# Engineering a nanobody against an HxlR family regulator

The starting design is a 126-residue nanobody modelled against a DNA-binding HxlR family transcriptional regulator from Methanococcus maripaludis. It sits across a target helix and the loop that follows it.

Target sequence: MILKLINKKHVKEILYLLNSADELYFAEICKNIPEAHNGSINRTLQELYDFKMVSKREEGTTKLSKTFYSISILGMESLKFYELEEKLEEKYCTNGPII

Starting nanobody: EVQLQASGGGLVQAGGSLRLSCAASGRTISSYTVAWFRQAPGKEREFVTAINNRDGSTSYTDSVKGRFTISRDNAKNTVYLEMNSLKPEDTAVYYCATIIYYGGSFEGALIRALYWGQGTQVTVSS

Folding the sequences together gives this model.
Amino acid sequence: MILKLINKKHVKEILYLLNSADELYFAEICKNIPEAHNGSINRTLQELYDFKMVSKREEGTTKLSKTFYSISILGMESLKFYELEEKLEEKYCTNGPII
Amino acid sequence: EVQLQASGGGLVQAGGSLRLSCAASGRTISSYTVAWFRQAPGKEREFVTAINNRDGSTSYTDSVKGRFTISRDNAKNTVYLEMNSLKPEDTAVYYCATIIYYGGSFEGALIRALYWGQGTQVTVSS
């Protein structure tokens, strides 16, 4: 389910990172999320790939290849959920105390 | 990794023009969303303009709209900032950077810089 996946740890940061570039290889993604363990990033990227929110391509041989990730159309459209959440919270949740 | 080199700064009289260049090496500049920032003496670094990697859309801070133009030349692996009608308050060190933007709309989005270029000095005399 889209909402369940996009609420998982690091997914928001990964999708915005990939949306701001055409493609990044695994080490670049990890460098830009330094608070996360590389294994966690790898598993999250695999989940996003399986759900078709990211695409991947390999360059080089099977033993020395780099894997490049890019955001898919589904991934880009899914960012609208984060935008809507932010807009609703700004409009209705941060405008002073609620009695 | 991408490496950025900003150049083209100098001394110019008010009302004059300059073109700054942000040349990339290591990776293709068009693969990244690129922004220009500036830092005036005694002030914090501020956003000036950006160009989106995907559709080439642009965003400008209000004080430079209509005077500054960001563009990209993929053949030269370079992003440009054309500055016209320069004012003394445009005096600053100008930096280019690759950025992340947050939100569905590029204009007015929150941003975080990823890779910084070295700065180039622009001085506008009265």

Residues are numbered sequentially along each chain, not by an antibody scheme. All structures and outcomes are computed rather than measured, with each effect judged by comparing predicted interfaces.

In the nanobody's CDR1, S31 and T33 form backbone-to-backbone hydrogen bonds with target D22 and S20, respectively, while R27 and Y32 engage target E28. In CDR2, N53 and R54 meet the end of the target helix and the adjoining loop. In CDR3, I100 rests on target Y16 and L17, Y101 hydrogen-bonds to target N19 and S20, and Y102 contacts target E13 and Y16. Binder E1 and R112 add salt bridges to target K31 and E13, respectively.

Each round mutates the parent sequence, meaning the best design so far, and is compared with it.

## Round 1: S30 to H, R54 to L

Changing S to H at position 30 and R to L at position 54 is predicted to diminish binding. Binder S30 only grazes target D22, but R54 hydrogen-bonds to the target backbone at L18, N19 and A21. A leucine side chain cannot make such bonds, a plausible cause of the loss, although the variant cannot be placed reliably.

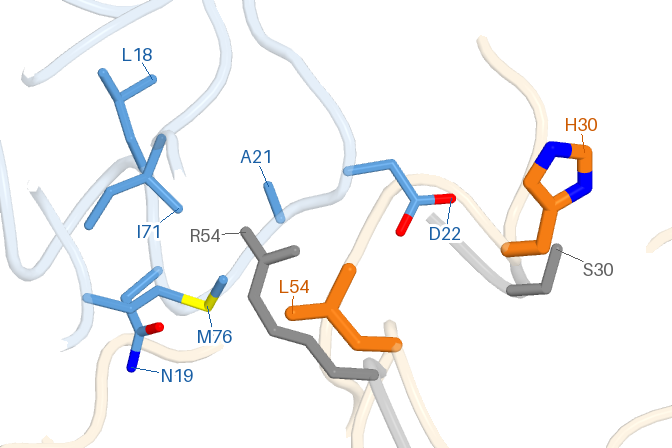
R to L at position 54 and S to H at position 30 near target N19, D22 and M76, with old side chains gray, new ones orange and target residues blue. Each close-up shows one of several predicted models, with close polar atoms joined by dashes; some don't hold up in repeat predictions, and the text doesn't count them.

## Round 2: S31 to A, L110 to S

With S to A at position 31 and L to S at position 110, predicted binding is essentially unchanged, and the parent sequence stays. Binder A31 keeps the main-chain hydrogen bond to target D22, which needs no serine hydroxyl. Binder L110 has only a glancing contact with target E86 to lose.

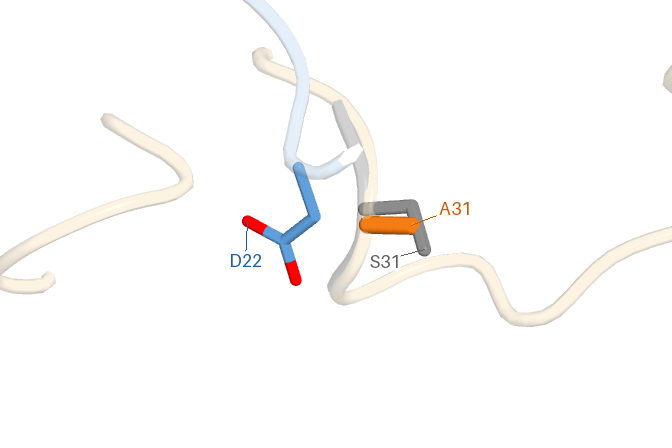
S to A at position 31, beside target D22.

## Round 3: Y102 to N, L110 to G

Mutating Y to N at position 102 and L to G at position 110 gives a poorer predicted binder. Binder Y102 lies against target Y16 and hydrogen-bonds to target E13, whereas L110 is peripheral. Loss of the aromatic ring is the likelier cause, but the new pose is too uncertain to confirm it.

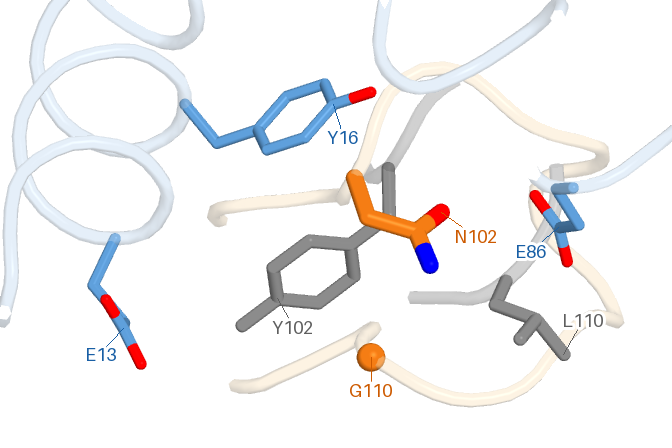
Y to N at position 102 and L to G at position 110, with target E13, Y16 and E86.

## Round 4: T33 to S, I100 to R

Together, T to S at position 33 and I to R at position 100 are expected to reduce affinity sharply. No dependable pose emerges. Serine retains a hydroxyl like the one binder T33 offers the backbone of target S20, so suspicion falls on arginine, which brings a charge to the hydrophobic patch at target Y16 and L17.

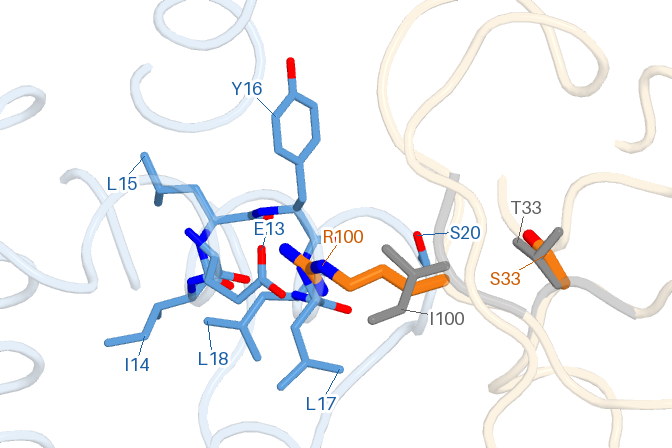
I to R at position 100 and T to S at position 33, overlaid on the parent's pose near target Y16, L17 and S20.

## Round 5: S30 to L, T33 to R

Predicted binding is weaker after S to L at position 30 and T to R at position 33. Binder S30 hardly meets the target, while T33 holds target S20 through both backbone and side chain. A long arginine may not fit so close an approach, though the variant's placement is unresolved.

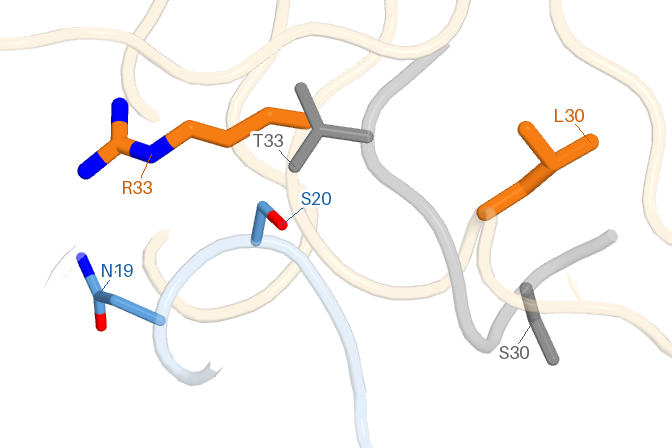
T to R at position 33 and S to L at position 30, with target N19 and S20.

## Round 6: I99 to S, S105 to Y

The pairing of I to S at position 99 and S to Y at position 105 is predicted to diminish binding. Binder Y105 gains a contact with target E90, and position 99 still only brushes target S20. Other contacts shift both ways, with the binder losing its E1 salt bridge to target K31 and its Y101 hydrogen bond to target N19. This mixed exchange does not clearly explain the result.

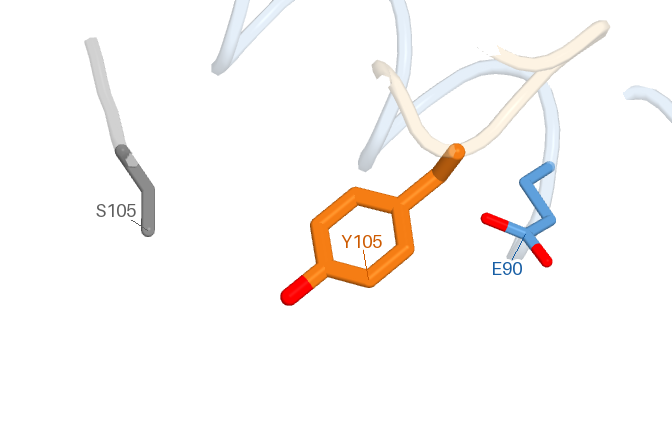
S to Y at position 105 near target E90, with the old binder overlaid on the new pose.

## Round 7: Y102 to T, G103 to W

A poorer predicted binder results from Y to T at position 102 and G to W at position 103. Threonine probably cannot span target E13 and Y16 as tyrosine does, and tryptophan may crowd a spot where binder G103 skims target Y16. Without a trustworthy pose, both explanations remain tentative.

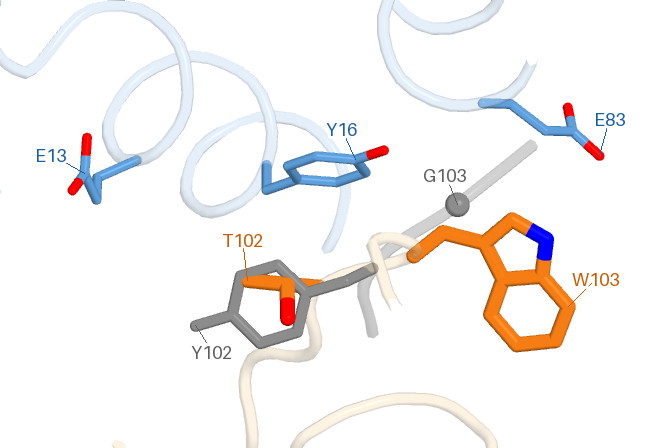
Y to T at position 102 and G to W at position 103, with target E13, Y16 and E83.

## Round 8: T33 to W, R54 to N

Predicted binding is much weaker with T to W at position 33 and R to N at position 54. The variant finds no convincing position on the target. Both original side chains hydrogen-bond to the target backbone between L18 and A21; tryptophan is probably too bulky for that task, and asparagine too short.

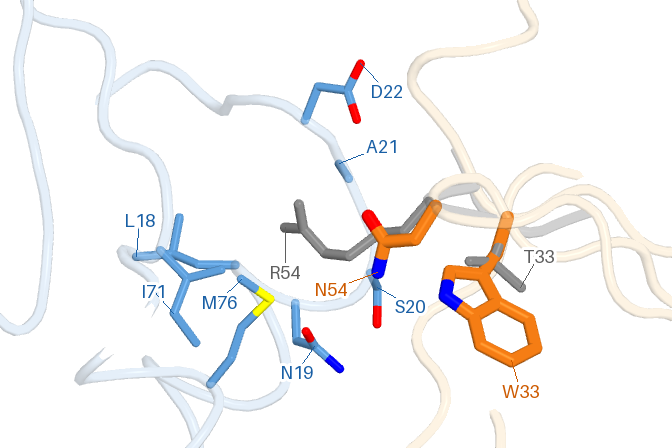
R to N at position 54 and T to W at position 33, with target L18 through D22 and M76.

## Round 9: N53 to H, I100 to W

Changing N to H at position 53 and I to W at position 100 is predicted to boost binding. Binder H53 keeps the hydrogen bond to target D22 and adds bonds to the backbone of target N19 and A21. Binder W100 covers target Y16 and L17 as isoleucine did, and its broad ring also reaches target E13.

These gains apparently outweigh the loss of the binder's E1 salt bridge and some of R54's bonds to the target backbone. Either mutation could be responsible, and both enter the parent sequence.

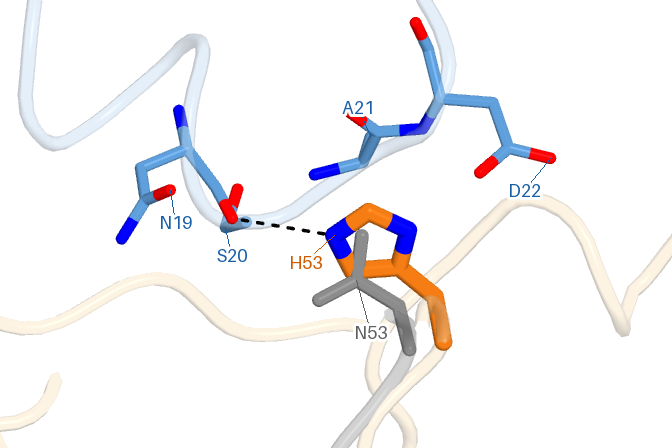
N to H at position 53, with target N19, S20, A21 and D22.

## Round 10: R27 to W, L114 to A

The variant with R to W at position 27 and L to A at position 114 is a far poorer predicted binder. Binder W27 loses the salt bridge to target E28 and finds no lasting contact in return. Binder L114 nestles against target L17 and N32, whereas the small A114 scarcely reaches the surface. Both losses probably matter.

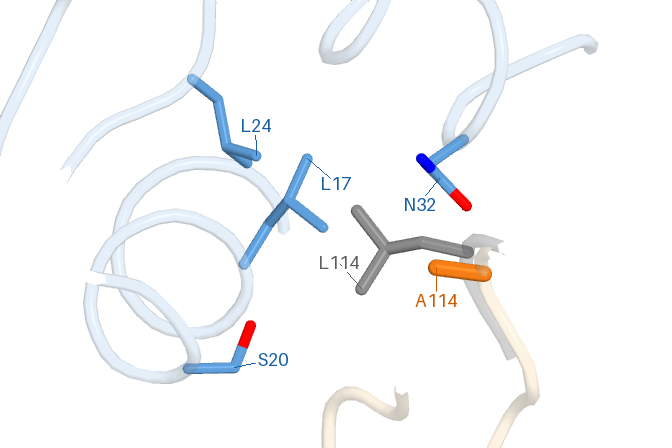
L to A at position 114, with target L17, L24 and N32.

## Round 11: L110 to S, L114 to M

Mutating L to S at position 110 and L to M at position 114 is expected to enhance affinity. Binder M114 retains contact with target L17 and N32, and its longer, flexible side chain also reaches target L24. Position 110 makes no stable contact before or after, so methionine is the likelier contributor, though it is not tested alone. Both mutations are carried forward.

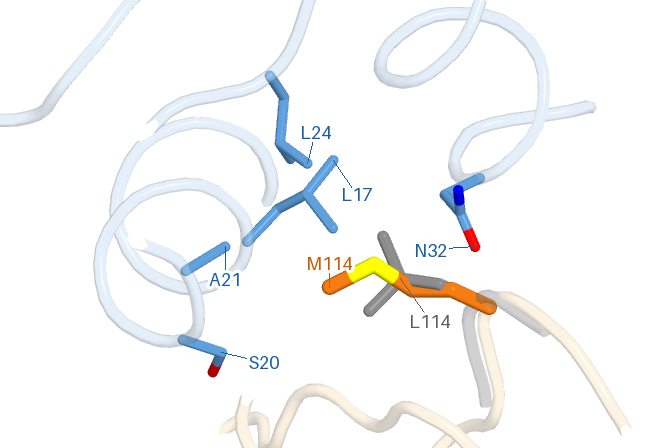
L to M at position 114, with target L17, L24 and N32.

## Round 12: R27 to Y, Y102 to N

With R to Y at position 27 and Y to N at position 102, predicted binding is weaker. The uncharged binder Y27 cannot replace the salt bridge to target E28. Binder Y102, which in this parent lies across target K12, E13 and Y16, gives way to an asparagine that only grazes the helix. The decline may reflect either loss or both.

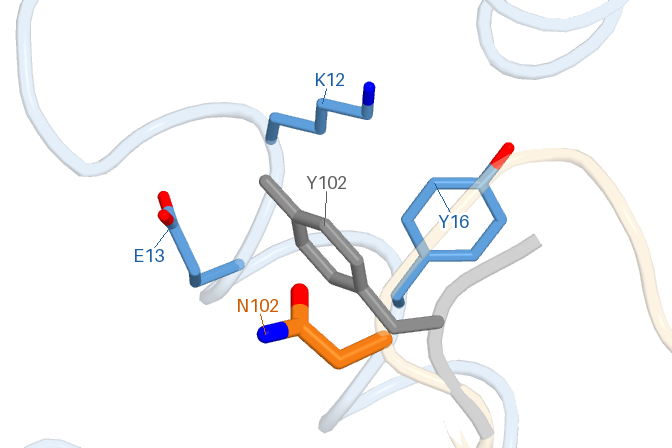
Y to N at position 102, with target K12, E13 and Y16.

## Round 13: I99 to S, W100 to R

Combining I to S at position 99 with W to R at position 100 is predicted to diminish binding greatly. The pose is uncertain, but arginine again seems a poor match for target Y16 and L17. Binder I99 has little target contact, yet serine here also accompanies the decline in round 6, so isoleucine may help shape the loop.

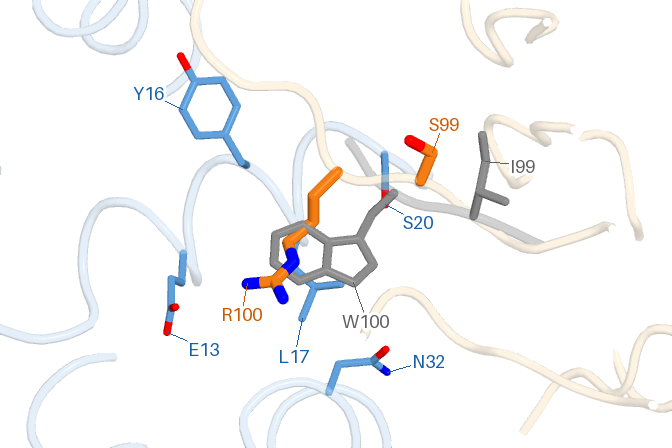
W to R at position 100 and I to S at position 99, with target E13, Y16, L17 and S20.

## Round 14: W100 to I, Y101 to N

Reverting W to I at position 100 while changing Y to N at position 101 is expected to reduce affinity. Binder I100 still covers target Y16 and L17 but trades target E13 for S20 and N32, and binder Y102 loses target K12. Binder N101 gains a backbone hydrogen bond to target S20. The result suggests that the larger ring at position 100 is useful, although asparagine may carry its own cost.

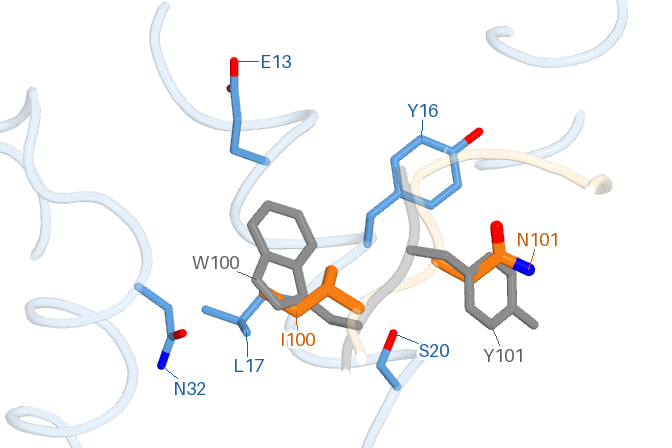
W to I at position 100 and Y to N at position 101, with target E13, Y16, L17 and S20.

## Round 15: T33 to V, Y102 to G

Predicted binding is far weaker after T to V at position 33 and Y to G at position 102. Binder V33 keeps the main-chain bond to target S20 but lacks the hydroxyl for the side-chain bond. Glycine removes the ring covering target K12, E13 and Y16, leaving only faint contacts. New contacts elsewhere apparently fail to compensate.

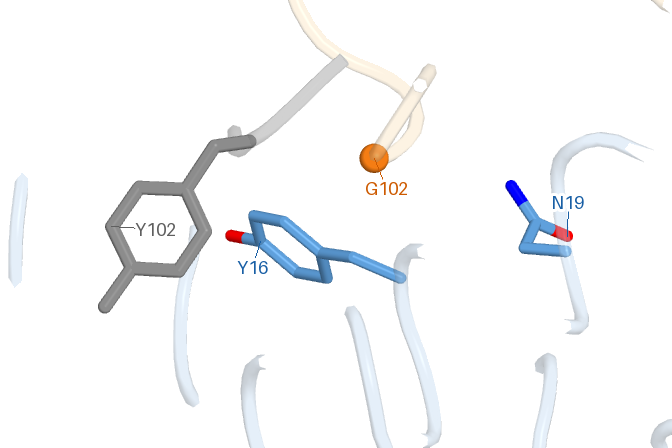
Y to G at position 102 near target Y16 and N19, with the old binder overlaid on the new pose.

## Round 16: R27 to L, Y32 to N

Introducing R to L at position 27 and Y to N at position 32 yields a much poorer predicted binder. In the parent, both residues engage target E28, through a salt bridge and a hydrogen bond, respectively. Leucine has no charge and asparagine less reach, so that grip is probably lost, though the complex cannot be modelled with confidence.

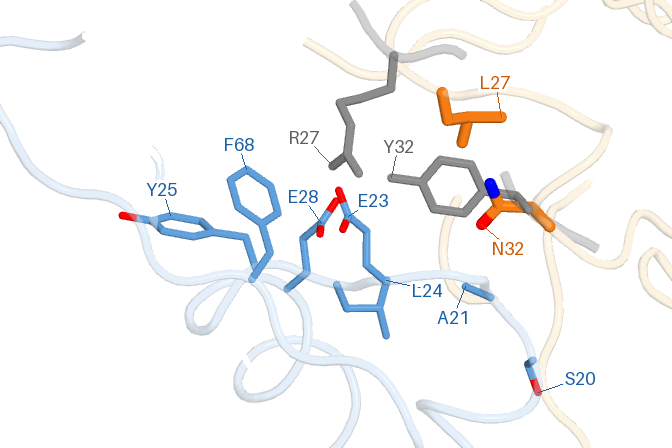
Y to N at position 32 and R to L at position 27, with target A21, E23 and E28.

## Round 17: Y101 to I, G104 to Q

Predicted binding is stronger with Y to I at position 101 and G to Q at position 104. Binder Y101 only brushes the target in this parent, whereas I101 makes a backbone hydrogen bond to target S20. Binder Q104 rests against target E83, which glycine merely skimmed, and hydrogen-bonds to target Y16. Glutamine's reach plausibly helps, but the two effects cannot be separated. Both mutations are kept.

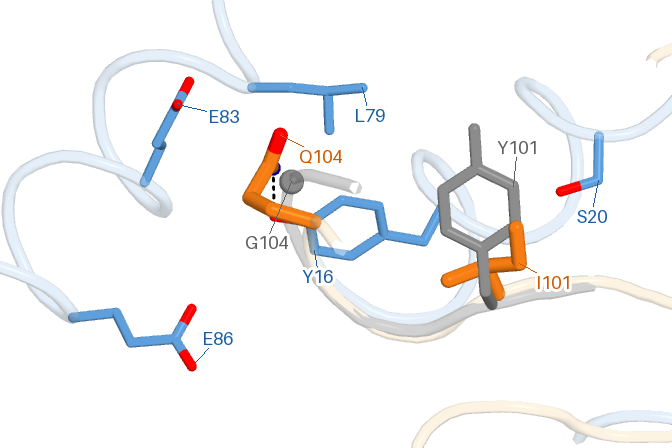
G to Q at position 104 and Y to I at position 101, with target Y16, S20 and E83.

## The final design

The best design comes from round 17 and differs from the start by H53, W100, I101, Q104, S110 and M114. It is a far better predicted binder than the starting nanobody, and its interface is modelled with confidence.

Final sequence: EVQLQASGGGLVQAGGSLRLSCAASGRTISSYTVAWFRQAPGKEREFVTAINHRDGSTSYTDSVKGRFTISRDNAKNTVYLEMNSLKPEDTAVYYCATIWIYGQSFEGASIRAMYWGQGTQVTVSS

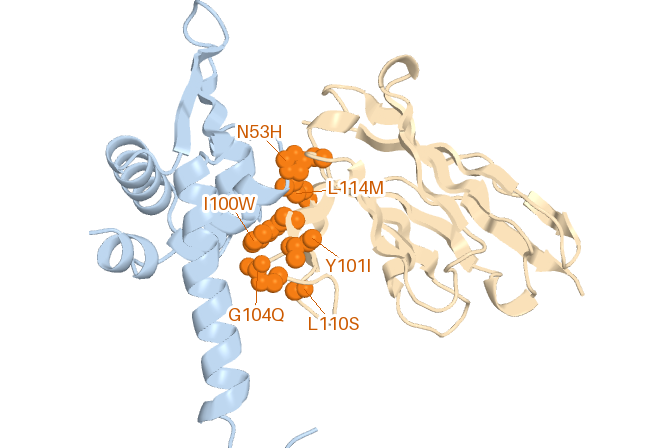
The final complex, with the target pale blue, the binder pale orange and side chains that differ from the start as orange spheres.

## What this target wants from a binder

Along the target helix, the predictions favor broad aromatic side chains: binder W100 over target E13, Y16 and L17, and binder Y102 over target K12, E13 and Y16. The favored designs extend this coverage with a flexible hydrophobic M114 reaching target L24 and a polar Q104 meeting target Y16 and E83.

Where the helix gives way to the loop, the predictions favor hydrogen bonds to the target backbone, supplied by the binder's compact T33 and by H53 and R54. Target E28 is best matched by a positive charge at binder position 27 and a tyrosine at position 32. Binder positions 31 and 110 appear more tolerant, accepting alanine and serine, respectively.

The predictions disfavor arginine at binder position 100, small residues at 102, alanine at 114, serine at 99, uncharged replacements at 27 or 54, and added bulk or loss of the hydroxyl at 33. Because the mutations come in pairs, each preference is an inference, best supported where it recurs with different partners.